Tuning a minibinder against a flavodoxin domain

The target was a flavodoxin domain-containing protein from Agriterribacter. Its binding site combined a largely hydrophobic helical surface with neighboring loops and a scattering of charged side chains. The binder was a 63-residue minibinder.

Target sequence: MKSVIVYKGKYGATRQYAGWLGEALHMPLKTPEELQDADIKMHDLIIAGSSVYIGRLLIRDWLKQHAGVLKNKKILLFVVCGSNNPKDHEQIIKQNIPGGLFGPDNIFFLPGRLVQSRLSWKDRFMLNIGAMLVKDPEAKKFMRQDRDNVKIENISAVISRSESLRAADHSPSGV

Starting binder sequence: MTKKQKFRKFLLKILIFFYKDNFGDDDDDEDVKEMEAYLNSDDDEIDENVIKRVFYGLEVVPN

Predicted starting complex, target first:
């Protein structure tokens, strides 16, 4: 069974999760530019990883461009996201993912990190604008608070699901 | 329109501008639609969960 991890991130948390998955599952890592239709066709299992930027998945265009080929593959998605709110997750899925591309058990939201001094000036400015618009003091504080929740333990469910999908390839289709 | 409401709408216009500059003009973006609906209304309030959703999703690590 040939498998691959394709990921896109901006600040490094997505690459870190992809690296831990690659080691645990013995999968090569690729960028979206390195994995096009011909490459996708040669694989049986694909794990896609992306960070969220201002409500958008960075890997969104790649998913849309290759959806026709990806529909025929076993495919998982991990999303690096600061929010643990299911409503936020539903909106991200709705806005970014072609309908029917992933089953509900095949999308995973993983915690990220926020280090405001390391943001680009544009991202830092946008975050400050957002924080000014929010009235709830606890939400405003959360938006401005540095945090690092990236931990190797967070990938356990992705590993388990990947192994389940690999095992299902060994089972014949049946009634 | 109150002075506070004018300032909040000004900030929201800036946010929408940078959002579209990053991602282009996608007519099907529900977050953008909701933000623009607030700009065009007499309502004093935007659903803060729209703003929170956008920014709680931001992934950041050192460059």
């Amino acid at each position: 069974m040939k498998s691959v991890i394709v990921y896109k991130g901006k600040y490094g948390a997505t690459r870190q999760y992809a690296g831990w998955l690659g080691e645990a599952l013995h999968m090569p890592l690729k960028t979206p530019e390195e994995l096009q239709d011909a490459d996708i066709k040669m694989h049986d299992l694909i794990i896609a990883g992306s960070s969220v930027y201002i409500g958008r998945l960075l890997i969104r265009d790649w998913l849309k461009q290759h959806a026709g080929v990806l529909k025929n593959k076993k495919i998982l998605l991990f999303v690096v996201c600061g929010s643990n709110n299911p409503k936020d997750h539903e909106q991200i899925i709705k806005q970014n993912i072609p309908g029917g591309l992933f089953g509900p058990d095949n999308i995973f939201f993983l915690p990220g990190r926020l280090v405001q001094s390391r943001l680009s000036w544009k991202d830092r400015f946008m975050l400050n604008i957002g924080a000014m618009l929010v009235k709830d003091p606890e939400a405003k504080k959360f938006m401005r608070q540095d945090r690092d929740n990236v931990k190797i333990e967070n990938i356990s469910a992705v590993i388990s699901r990947s192994e389940s999908l690999r095992a299902a390839d060994h089972s014949p289709s049946g009634v | 329109m109150t002075k506070k409401q004018k300032f909040r709408k000004f900030l929201l216009k800036i946010l929408i501008f940078f959002y579209k500059d990053n991602f282009g003009d996608d007519d099907d973006d529900e977050d953008v639609k909701e933000m623009e609906a607030y700009l065009n209304s007499d309502d004093d309030e935007i659903d803060e969960n729209v703003i929170k959703r956008v920014f709680y999703g931001l992934e950041v690590v050192p460059n």

All structures and binding outcomes here were computed, not measured. Each mutant was compared with the baseline, meaning the best design up to that point.

At the start, the binder's first and third helices lay against the target's hydrophobic stretch from Phe125 to Val134. The first helix also reached the target's Tyr53 and Ile54, while the binder's C-terminal tail ran past the target's Tyr11 and Arg113.

The first mutant, D21G+E48Y, left predicted binding unchanged and was not kept. In the binder's first helix, Gly21 gave up a salt bridge to the target's Lys122. In the third, Tyr48 lost the glutamate's hydrogen bonds to the backbone of the target's Lys135 and Asp136, resting against Val134 and Ala139 instead. The new nonpolar contact may have offset the polar losses.

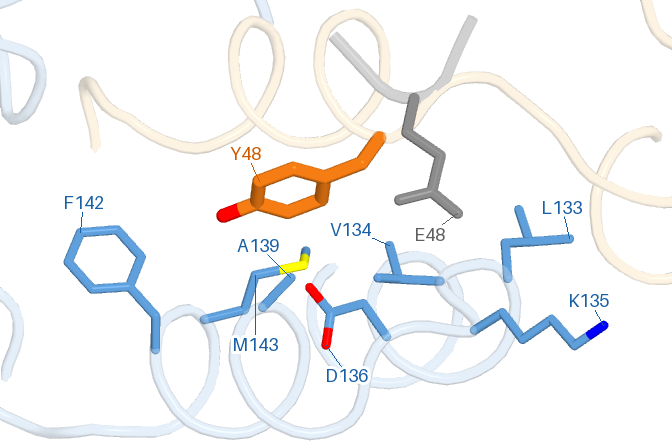
E48Y beside the target's Val134, Lys135, Asp136 and Ala139, with the old side chain gray, the new one orange and target residues blue. In every panel, a dashed line is a polar contact in that particular model; a bond that most other predictions lack is treated as absent in the text.

With D29V+E48D, the modelled interface improved, and this became the baseline. The binder's loop residue 29 traded a salt bridge with the target's Arg56 for nonpolar contact with Arg56, Arg60 and Gln95, whose long side chains offer carbon surface as well as polar tips. The binder's Asp48 kept the backbone hydrogen bonds and added a salt bridge to the target's Lys135. The shorter acid may have fitted that loop better, though either substitution could have supplied the gain.

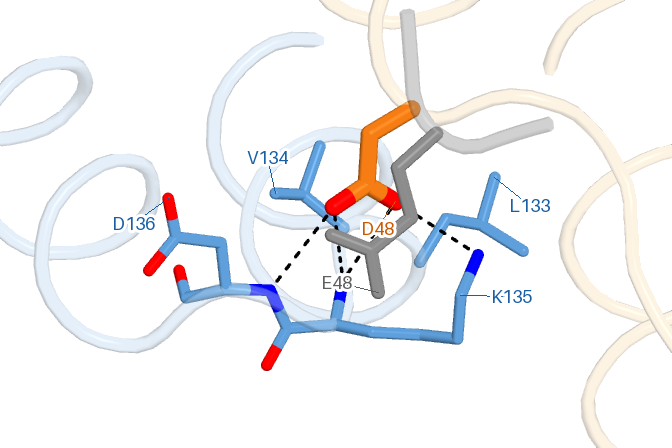
E48D beside the target's Leu133, Val134, Lys135 and Asp136.

F18S+V61I came out level in the prediction, so the baseline stayed. In the first helix, Phe18 had covered the target's Lys122, Phe125 and Met126, whereas serine reached only Met126. In the tail, Ile61 kept a backbone hydrogen bond to the target's Tyr11 and added contact with Arg113. Either the ring was dispensable or the two changes cancelled.

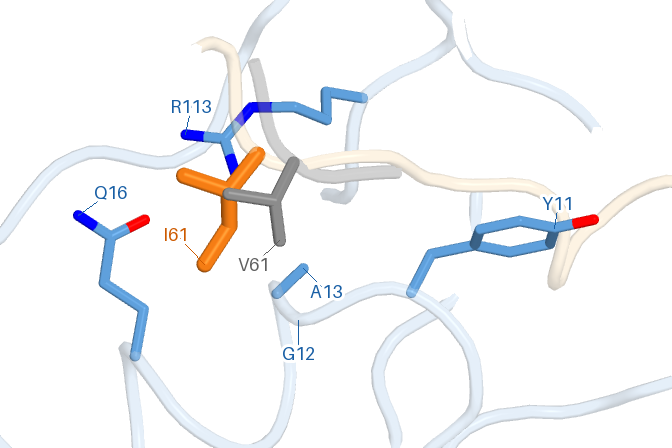
V61I near the target's Tyr11, Gly12 and Arg113.

Predicted binding was also unchanged for F23M+V54M, which was set aside. At the end of the first helix, Met23 lost the ring's contacts with the target's Tyr53 and Leu58, but stayed against Arg56 and hydrogen-bonded to it through the backbone. The binder's Met54, in the third helix, kept only a backbone hydrogen bond to the target's Ile54. Flexible methionines seemed tolerable here, without offering an advantage.

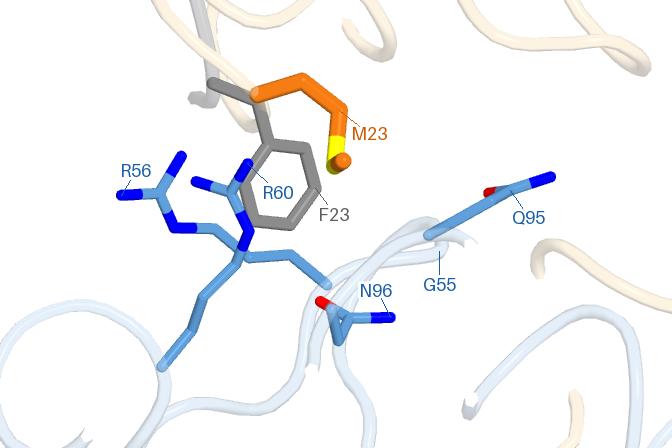
F23M near the target's Gly55, Arg56 and Arg60, with the old binder laid onto the new pose.

The modelled interface deteriorated with D48P+Y56R, and the pair was dropped. Proline has no carboxylate, and the binder's residue 48 lost its whole hold on the target's Val134 to Asp136 loop. At the other end of the third helix, the binder's Arg56 formed a salt bridge with the target's Asp88 and touched Ile92. It abandoned the tyrosine's backbone hydrogen bond to the target's Gly82 and its contacts with Ser83 and Phe142. The new charge pair apparently could not cover these combined losses.

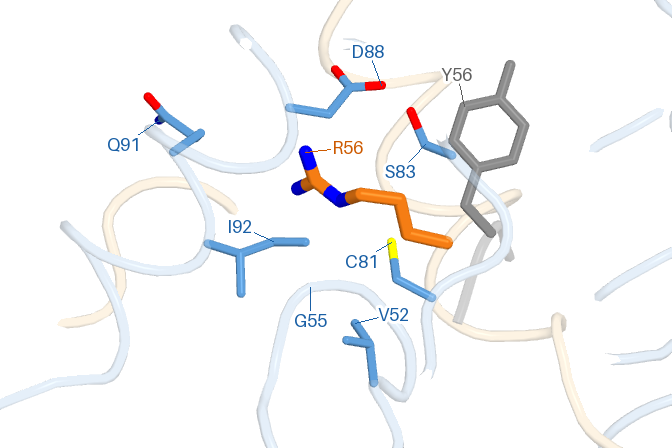
Y56R near the target's Ser83, Asp88 and Ile92.

L11M+F23Q made no real difference to predicted binding and was not carried forward. In the first helix, Met11 met the same target residues as leucine had: Ile129, Met132 and Leu133. The binder's Gln23 replaced the ring's hydrophobic contacts with hydrogen bonds to the target's Ile54 backbone and Arg56. This part of the site seemed to accept either kind of interaction.

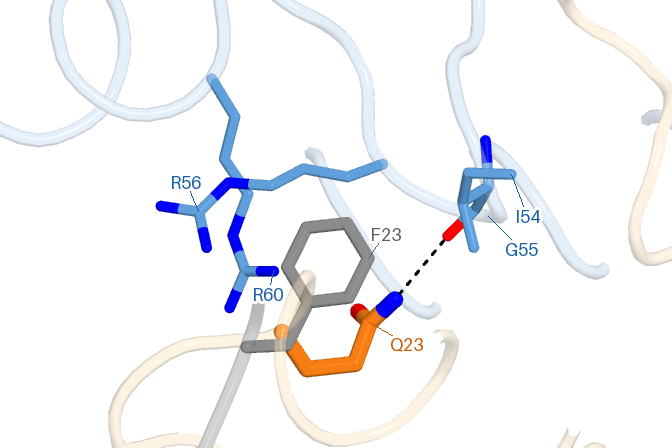
F23Q near the target's Ile54 and Arg56, with the old binder laid onto the new pose.

I14W+R53H came out behind in the prediction and was discarded. Despite its size, Trp14 in the first helix only grazed the target's Phe125 and Ile129, as isoleucine had. In the third helix, Arg53 had lain along the target's Asp88 and Gln91, forming a salt bridge with the aspartate. Histidine, shorter and mostly neutral, reached only Gln91. The lost charge pair was a plausible cause, although the tryptophan may have contributed.

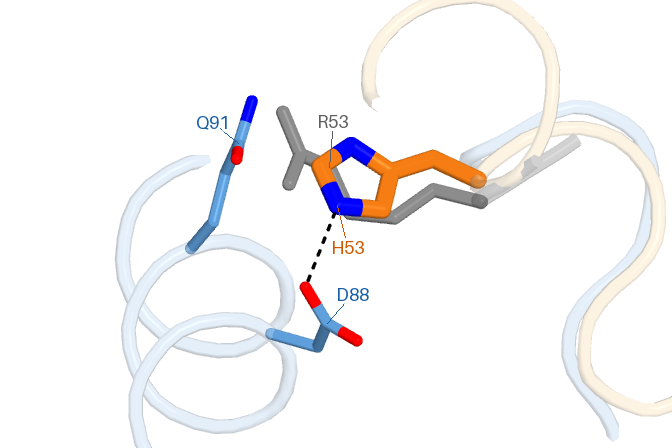
R53H beside the target's Asp88 and Gln91.

For R8E+D48A, predicted binding was weaker, and the baseline held. In the first helix, Glu8 turned a like-charge encounter with the target's Lys135 into a salt bridge, but lost the arginine's hydrogen bond to the Leu133 backbone. The binder's Ala48 made no lasting contact with the target. Pairing with the lysine from elsewhere did not seem to replace an aspartate that also held the loop's backbone.

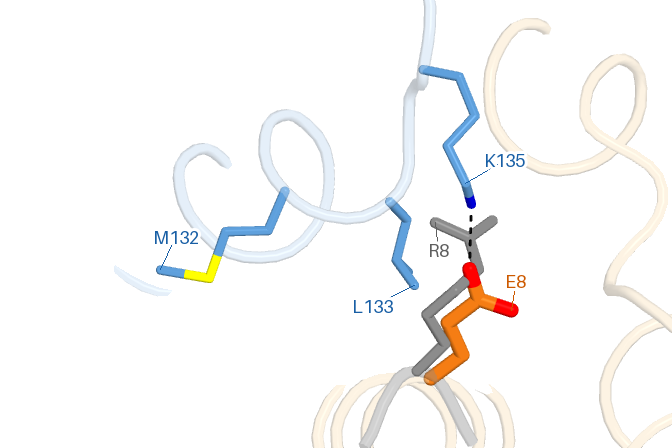
R8E near the target's Met132, Leu133 and Lys135.

I14V+F55L left predicted binding where it was and was not adopted. The binder's Val14 settled against the target's Phe125 and Ile129. In the third helix, Leu55 touched the same target residues as phenylalanine had: Met126, Leu127, Gly130 and Met143. That hydrophobic patch apparently did not require an aromatic ring.

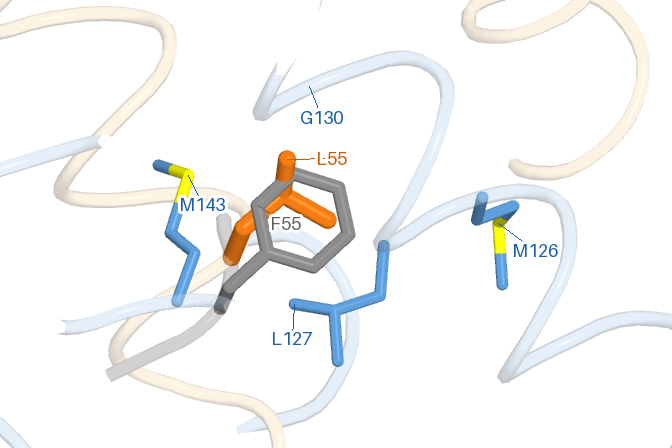
F55L against the target's Met126, Leu127, Gly130 and Met143.

V54F+Y56M came out ahead in the prediction and became the baseline. The binder's Phe54 retained both the side-chain contact and the backbone hydrogen bond with the target's Ile54. The binder's Met56 kept its backbone hydrogen bond to the target's Gly82, which arginine had lost, and lay against Ser83 and Asp88 while leaving Phe142. A larger hydrophobic face next to a flexible, uncharged side chain may have fitted more snugly, but the contacts did not clearly explain the gain.

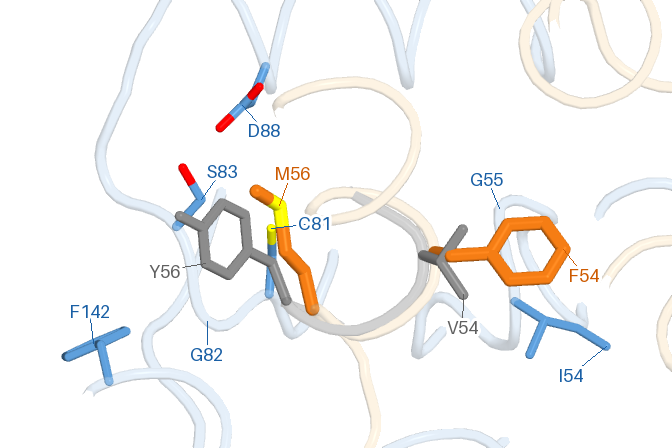
V54F and Y56M near the target's Ile54, Gly82, Ser83, Asp88 and Phe142.

With R8Q+N49D, predicted binding was unchanged, and neither substitution was kept. The binder's Gln8 still touched the target's Leu133, shedding both the hydrogen bond to its backbone and the like charge near Lys135, effects that may have balanced. In the third helix, Asn49 had only brushed the target's Asp88, and aspartate made no sustained contact.

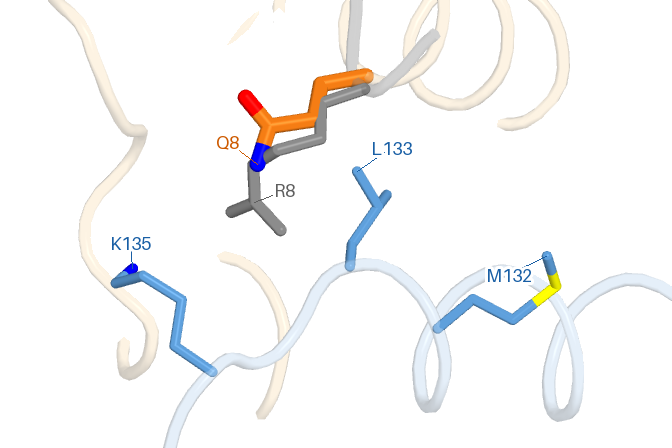
R8Q near the target's Met132, Leu133 and Lys135.

F23Y+R53A sharply reduced predicted binding and was rejected. The binder's Tyr23 hydrogen-bonded to the target's Lys10 and Asp123 and stayed against Tyr53 and Ile54, but left Arg56 and Leu58. The binder's Ala53 lost the Asp88 salt bridge and the Gln91 contact on the target. Both replacements of Arg53 had now appeared in weaker-ranked mutants, suggesting that its reach and charge mattered. The tyrosine could also have been costly, since contacts shifted along the first helix.

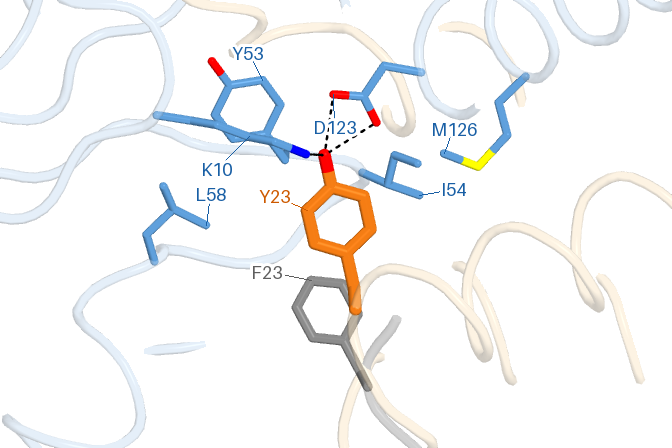
F23Y near the target's Lys10, Tyr53, Ile54 and Asp123, with the old binder laid onto the new pose.

V29I+P62Q tied with the baseline in the prediction and was left behind. The binder's Ile29 kept contact with the target's Gln95 and exchanged Arg56 for Gly55, suggesting that either branched side chain suited the spot. In the tail, Gln62 added a hydrogen bond to the target's Arg113, with no net benefit for the pair.

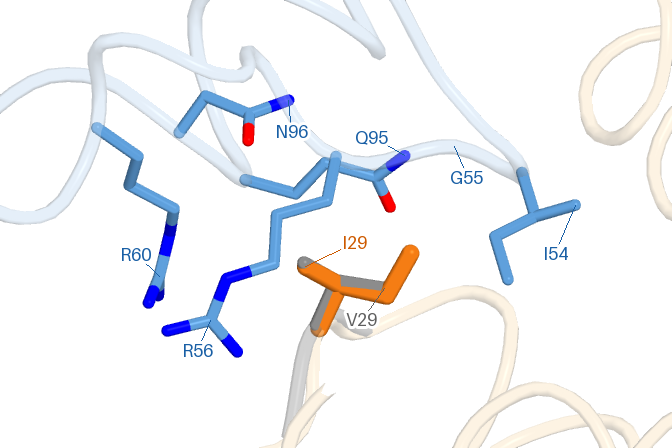
V29I near the target's Gly55, Arg56 and Gln95.

Predicted binding was far weaker for F18K+D48F, so the baseline remained. The binder's Lys18 kept contact with the target's Ile54 and Met126 but lost Tyr53 and Lys122, putting a charge against a largely hydrophobic surface. The binder's Phe48 leaned on the target's Val134 and Ala139, without the aspartate's hydrogen bonds or salt bridge. Serine at 18 and tyrosine at 48 had been tolerated in earlier mutants, so ring loss at 18 or ring gain at 48 was an incomplete explanation. The added charge may have mattered, as may the loss of aspartate, which had more polar contacts to lose than the original glutamate.

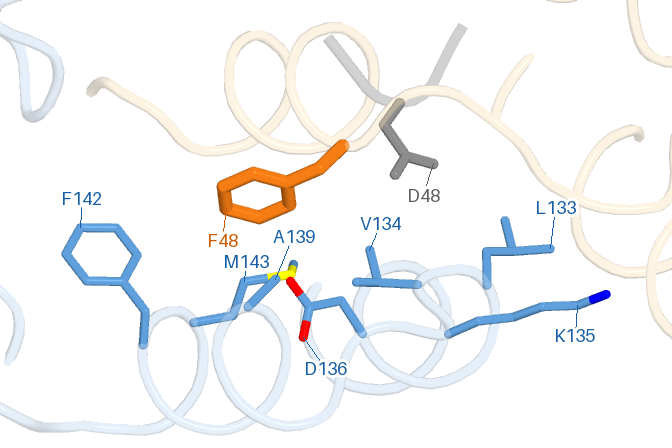
D48F near the target's Val134, Lys135, Asp136 and Ala139.

E59Y+V60H improved predicted binding and became the baseline. The binder's tail rearranged: residue 59 left the target's Val80, Gly82, Gly112 and Arg113, and its new ring lay against Ala139, Phe142 and Met143. The binder's His60 moved away from the target's Tyr11 to sit by Gly82, Gly112 and Arg113, hydrogen-bonding to the Arg113 backbone and, through its own backbone, to Arg147. An aromatic on the hydrophobic patch and a polar ring among the loops plausibly complemented each other, though neither was tested alone.

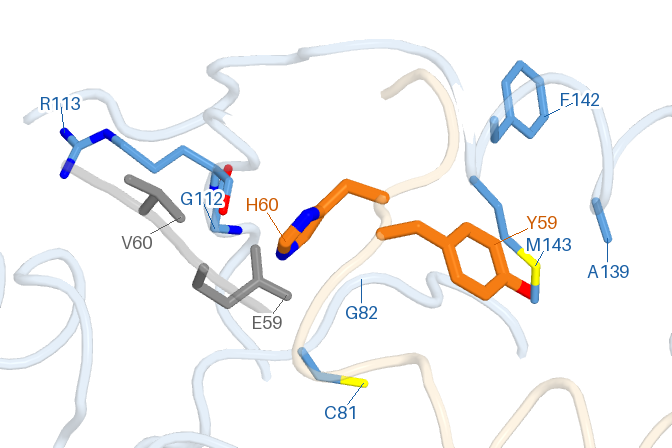
E59Y and V60H near the target's Gly82, Arg113, Phe142 and Met143, with the old binder laid onto the new pose.

With H60E+N63T, the modelled interface deteriorated, and the pair was not kept. The binder's Glu60 swung toward the target's Gly9 to Thr14 segment and Ser51, hydrogen-bonding extensively but leaving Gly82, Gly112 and Arg147. The binder's terminal Thr63 lost contact with the target's Asn149 and only skimmed Arg113 and Arg118. The new hydrogen bonds may not have repaid the cost of burying a charge and displacing the tail.

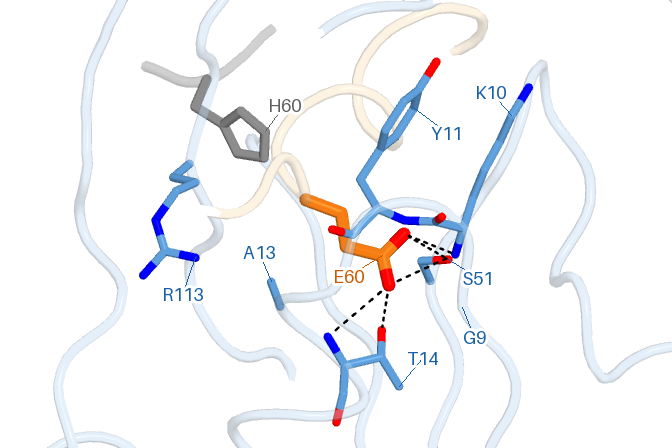
H60E near the target's Lys10, Tyr11, Ala13, Thr14 and Ser51, with the old binder laid onto the new pose.

The best design overall carried D29V+E48D+V54F+Y56M+E59Y+V60H. It came out far ahead of the starting binder in the prediction, and its interface was modelled with confidence.

Final binder sequence: MTKKQKFRKFLLKILIFFYKDNFGDDDDVEDVKEMEAYLNSDDDEIDDNVIKRFFMGLYHVPN

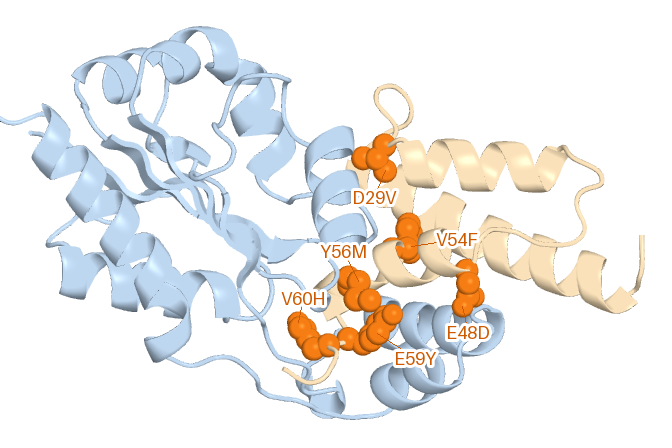
The final complex, with the target pale blue, the binder pale orange and the side chains that differ from the start shown as orange spheres.

The predictions favored a hydrophobic center with well-placed charges around it, although paired substitutions left individual credit uncertain. The binder's Leu11, Leu15, Ile51 and Phe55 covered the target's Met126 to Val134 surface, with methionine tolerated at 11 and leucine at 55. The best design also placed a branched hydrophobic residue at 29 by the target's Gln95, phenylalanine at 54 against the target's Ile54, and methionine at 56 by the target's Gly82. In the tail, the predictions favored tyrosine at 59 against the target's Phe142 and Met143, together with histidine at 60. The charges most worth preserving appeared to be the binder's Asp48, holding the target's Lys135 loop, and its Arg53, paired with the target's Asp88.

The predictions argued against replacing either of those charged residues. They also cautioned against lysine at binder position 18, arginine at 56 and glutamate at 60, and less clearly against tryptophan at 14, glutamate at 8, tyrosine at 23 and threonine at 63. New salt bridges or hydrogen bonds did not pay off in the model when they came at the expense of these established contacts.